Target, an archaeal MobA-like NTP transferase domain-containing protein: MNRNSQHWFVRGLSMVGLNVIVLAAGRSSRLGQPKAFVEVGGRPLIVHLVHRLQNLPGIQITVVTNDDLLADVLLACPSVHAVLNPNPEHGRTGSIQTGLASISERGGGLPKHLLVVPVDRPGWSIEIVNKLIESKKTSCPESEGRGGHPLYLVGEDITAVYLSKSDEPLSSIVQRHQIPVDFEWLHMNIDTAADLDELKSASTEDWF

Starting design, a 71-residue minibinder: SQVERYADKLFRLYRRAREARKYSLQTTTALTILASRVIGDSDDGRLRRRVGTLHAEHLPLYAAAVARRRQ

The target site centres on a helix bearing nonpolar Leu70, Ala71, Leu74 and Leu75. Acidic Asp67, Asp68 and Asp72 border this patch, and a strand carrying Ala82, Val83 and Leu84 lies nearby. The binder meets it with helices 1 and 2.

All structures and binding changes here are computed, not measured. Each round tests swaps on the incumbent, the best design so far.

## Round 1: Q26E

What happens when Q26E turns an amide on binder helix 2 into an acid?

Result: Predicted binding is about unchanged, and the starting design stays. Gln26 rests against the target's Ala82 and Val83, whereas Glu26 only grazes these, Leu70 and Leu74. Its similar shape and polarity may make it an adequate substitute.

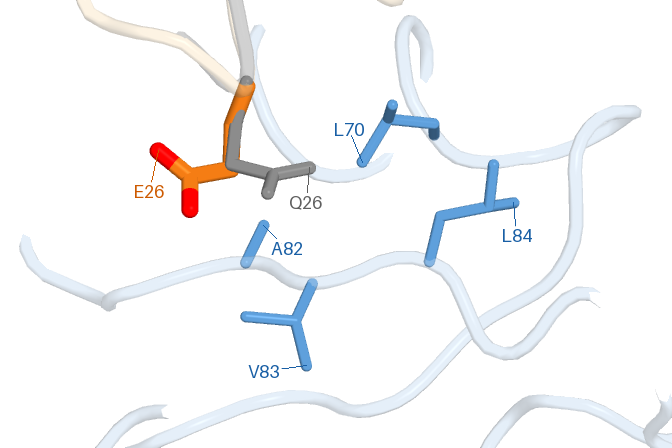
Q26E, with the old side chain gray, the new one orange, and target Leu70, Ala82, Val83 and Leu84 blue. Throughout, dashed lines are the polar contacts of just the one model drawn; some don't hold up in repeat predictions, and the text doesn't count them.

## Round 2: L25E/T29I

How does L25E/T29I fare on helix 2?

Result: It is predicted to bind more tightly and becomes the incumbent. Position 25 has no lasting target contact either way, while Ile29, like Thr29, sits against target Leu70. Binder Gln26 gains a hydrogen bond to the target backbone at Leu84, and Arg16 loses its bond at Leu75. Nonpolar isoleucine plausibly suits Leu70 better, but neither swap is tested alone.

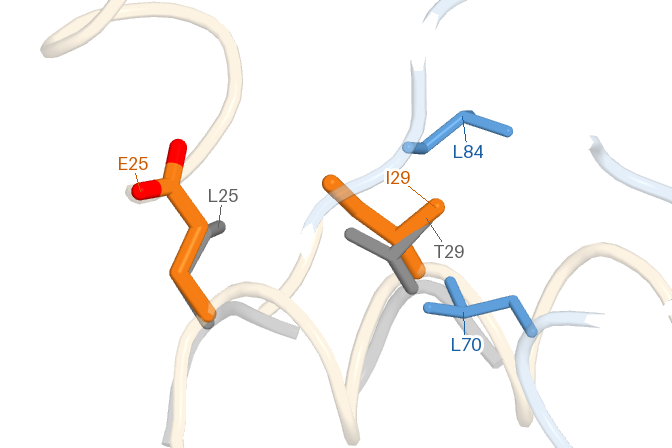
L25E/T29I with target Leu70 and Leu84.

## Round 3: K9W/I33H

What comes of placing rings on both helices with K9W/I33H?

Result: The variant is far inferior by the score. In the incumbent, Lys9 forms a salt bridge with target Asp72 and leans on Leu75, while Ile33 meets target Asp67. The variant cannot be placed reliably, so its contacts are unknown, and either swap could be responsible.

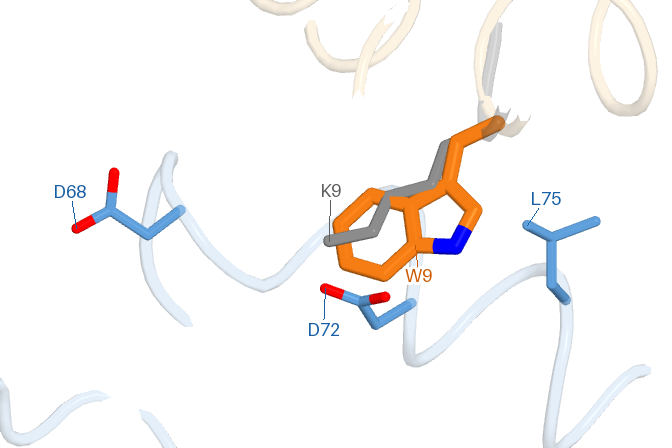
K9W overlaid on the incumbent's pose, with target Asp68, Asp72 and Leu75.

## Round 4: I29W

What does a larger nonpolar side chain, I29W, do on helix 2?

Result: This design is predicted to bind much more weakly. Ile29 nestles against target Leu70, but Trp29 hardly brushes it. The broad, rigid ring probably fits this spot poorly.

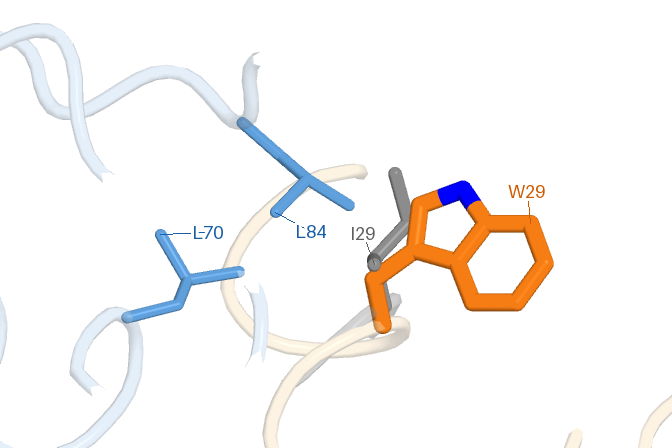
I29W with target Leu70 and Leu84.

## Round 5: L34D

How does helix 2 respond to the charge introduced by L34D?

Result: Predicted binding is far weaker. Leu34 covers target Ala71, and with Asp34 no dependable arrangement emerges. An acid likely suits neither that nonpolar contact nor the target's nearby aspartates.

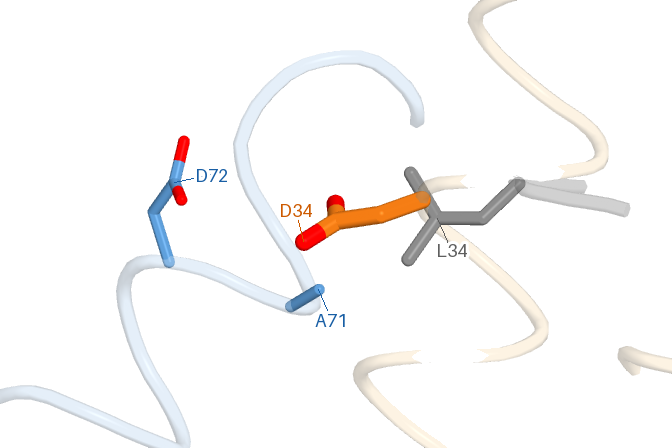
L34D with target Ala71 and Asp72.

## Round 6: A30Y

What if A30Y enlarges a small residue on helix 2?

Result: By the score, it is greatly inferior. Ala30 lies against target Leu70 and Ala71, while the variant's placement is uncertain. The helices probably approach too closely here to admit tyrosine.

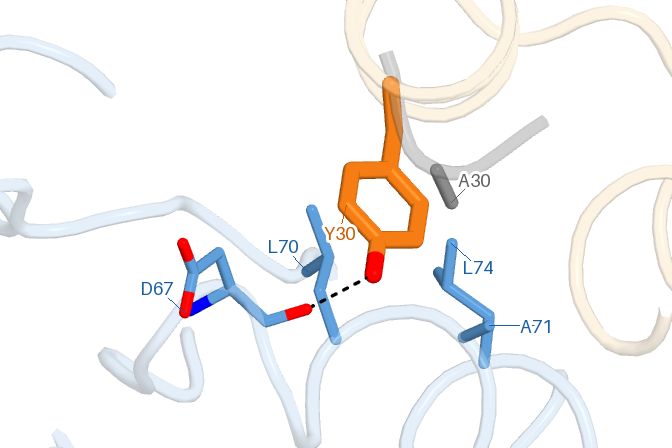
A30Y with target Asp67, Leu70, Ala71 and Leu74.

## Round 7: I29A/I33T

What follows when I29A/I33T shrinks two isoleucines on helix 2?

Result: The pair is predicted to bind more weakly. Ala29 and Thr33 only skim target Leu70 and Asp67, which the isoleucines press against. Binder Gln26 also loses its Val83 contact and Leu84 hydrogen bond, and binder Arg37 its salt bridge to Asp67. Together, the smaller side chains seem to loosen the helix's fit.

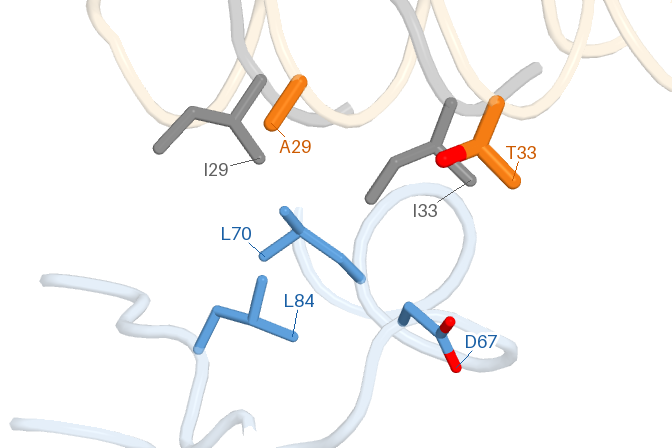
I29A/I33T with target Asp67, Leu70 and Leu84.

## Round 8: K9Y

How does a lone aromatic swap on helix 1, K9Y, compare?

Result: It is far inferior to the incumbent by the score. No trustworthy placement shows what Tyr9 touches. Tyrosine cannot reproduce lysine's salt bridge to target Asp72, so lost charge, added bulk or both may be the cause.

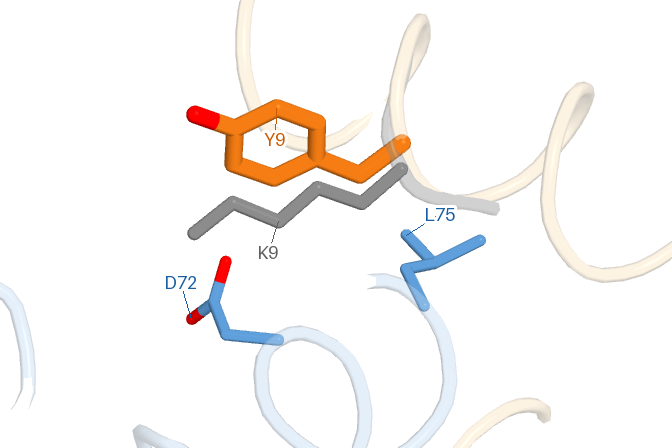
K9Y overlaid on the incumbent's pose, with target Asp72 and Leu75.

## Round 9: R16K/T27R

What is the effect of R16K/T27R, on helices 1 and 2 respectively?

Result: Much weaker binding is predicted. Both original residues face target Leu74: Arg16 hydrogen-bonds to its backbone, and Thr27 lightly touches it. The variant's position is unresolved, and this round cannot separate the swaps.

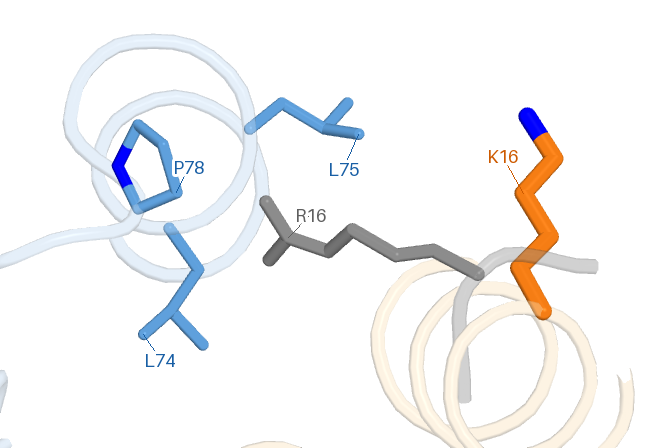
R16K with target Leu74, Leu75 and Pro78.

## Round 10: R16M/Q26A

What if R16M/Q26A removes a polar side chain from each helix?

Result: The design is predicted to bind far more weakly. Arg16 and Gln26 hydrogen-bond to the target backbone at Leu74 and Leu84, and Gln26 also touches Val83. Neither new side chain can make those bonds, but without a reliable complex this explanation is tentative.

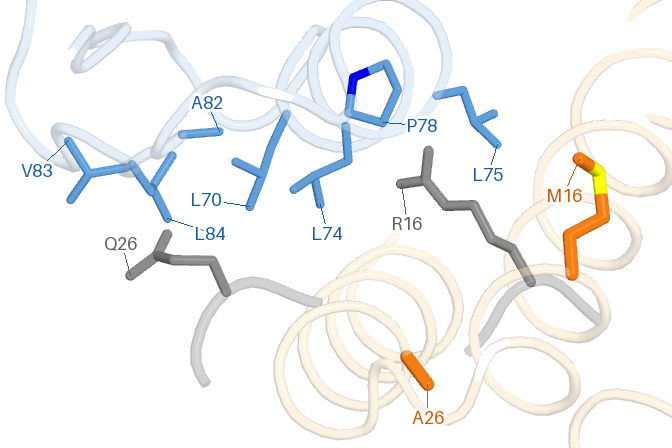
R16M/Q26A overlaid on the incumbent's pose, with target residues including Leu74, Leu75, Val83 and Leu84.

## Round 11: L13E/R16K

How does L13E/R16K fare on helix 1?

Result: The score rates it far inferior. Leu13 normally spans target Ala71, Leu74 and Leu75, beside the backbone bond made by binder Arg16. The variant has no convincing placement. Burying glutamate on that nonpolar patch is probably costly, though Lys16 may contribute.

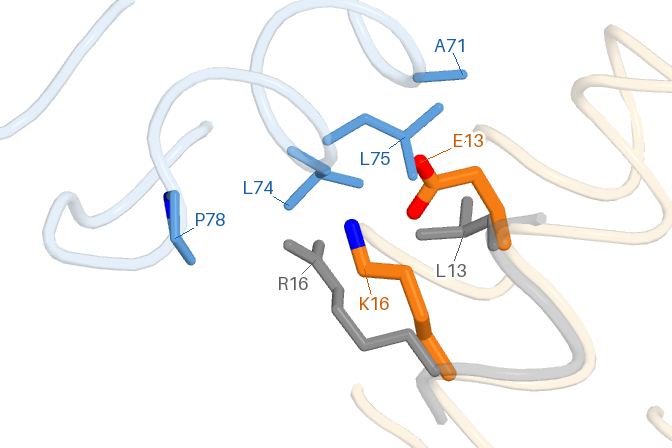
L13E/R16K overlaid on the incumbent's pose, with target Ala71, Leu74, Leu75 and Pro78.

## Round 12: D41H

What does D41H do, farther along helix 2?

Result: It is superior by the score and joins L25E/T29I in the incumbent. Neither Asp41 nor His41 keeps contact with the target, so contacts do not explain the gain. Removing negative charge might help against an acidic site.

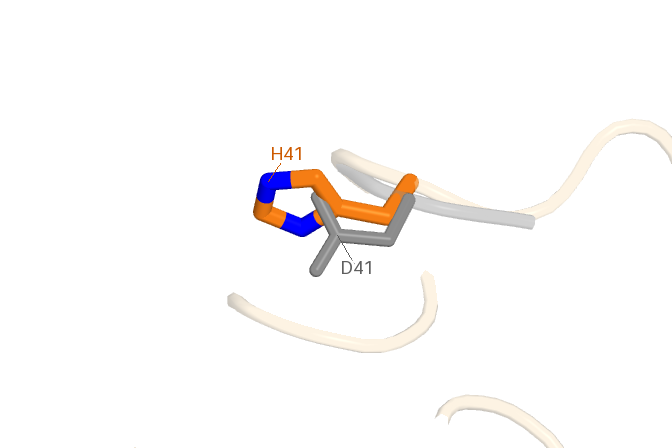
D41H, with no target residue near enough to draw.

## Round 13: R16M

What happens with R16M alone on helix 1?

Result: The score is essentially level, and the incumbent keeps Arg16. Met16 trades the hydrogen bond to target Leu74 for nonpolar contact with Leu75, which binder Lys9 stops touching. That bond appears replaceable, pointing toward Q26A in round 10, although that design lacks His41.

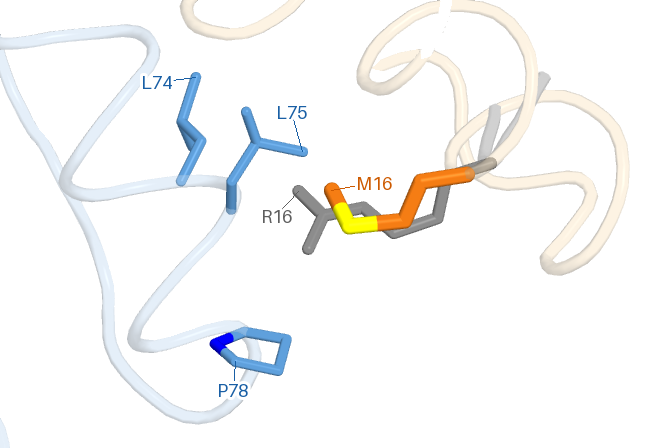
R16M with target Leu74, Leu75 and Pro78.

## Round 14: K9N/Q26L

How does K9N/Q26L, an amide on helix 1 and a leucine on helix 2, compare?

Result: It is predicted to bind much more weakly. Asn9 still touches target Leu75 but replaces the Asp72 salt bridge with a hydrogen bond. Leu26 meets target Leu70, Leu74 and Ala82, giving up Val83 and the Leu84 bond, and binder Ile29 loses Leu70. Binder Arg5 gains salt bridges to Asp68 and Asp72, and binder Tyr6 a hydrogen bond to Asp68, evidently without compensating.

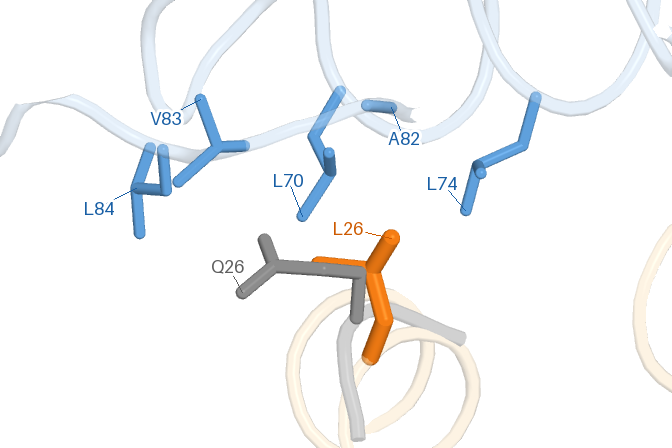
Q26L with target Leu70, Leu74, Ala82, Val83 and Leu84.

## Round 15: T27R

What does T27R do by itself on helix 2?

Result: By the score, it is far inferior. Arg27 contacts target Leu74 more fully than Thr27 does, and binder Arg16 gains packing and a backbone hydrogen bond at target Leu75. These added contacts leave the loss unexplained. T27R could account for round 9 without any harm from R16K.

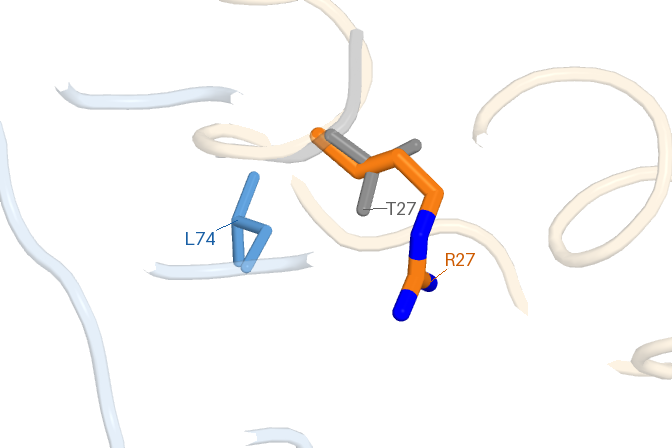
T27R with target Leu74.

## Round 16: Q26L

How does Q26L fare on helix 2 with Lys9 left in place?

Result: Predicted binding is far weaker. Leu26 keeps target Ala82 and adds Leu70, but loses Val83 and the Leu84 hydrogen bond. Since Glu26 is tolerated without that bond, polarity or shape beside the strand may matter more than the bond itself. This swap could also account for round 14.

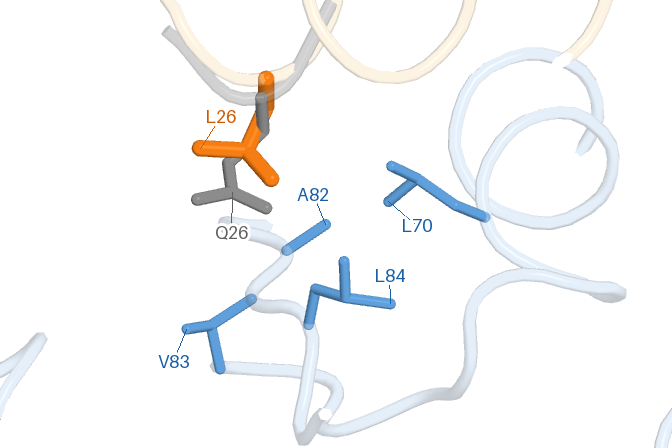
Q26L with target Leu70, Ala82, Val83 and Leu84.

## The final design

The best design carries L25E/T29I/D41H and is predicted to bind much more tightly than the start, with a confidently modelled interface.

Final sequence: SQVERYADKLFRLYRRAREARKYSEQTTIALTILASRVIGHSDDGRLRRRVGTLHAEHLPLYAAAVARRRQ

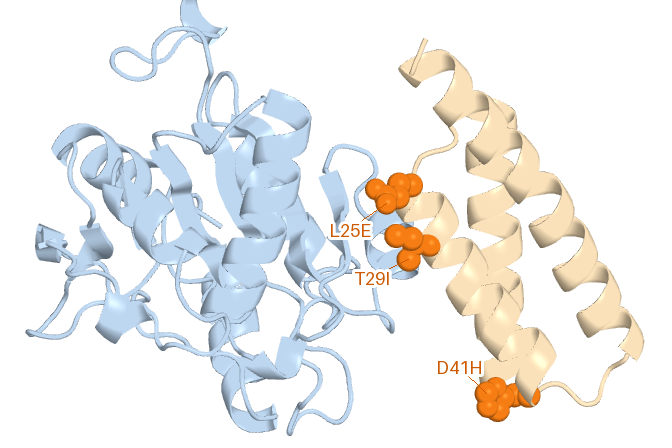
The final complex, with the target pale blue, the binder pale orange and the L25E/T29I/D41H side chains as orange spheres.

## What does this target want from a binder?

The predictions favor a closely fitted nonpolar centre over target Leu70, Ala71, Leu74 and Leu75: binder leucines at 13 and 34, small Ala30 and medium-sized Ile29, flanked by Arg12 on Leu75 and Ile33 on Asp67. Around it, the favored design pairs positive Lys9 with target Asp72, and Arg37 with target Asp67 and Asp68.

Beside the target strand, binder position 26 scores best with polar glutamine or glutamate. Position 16 accepts arginine or methionine, and histidine is favored over aspartate at 41, outside the interface.

The predictions argue against aromatic bulk at 9, 29 and 30, an acid at 34 and probably 13, leucine at 26, arginine at 27, and shrinking 29 and 33 together.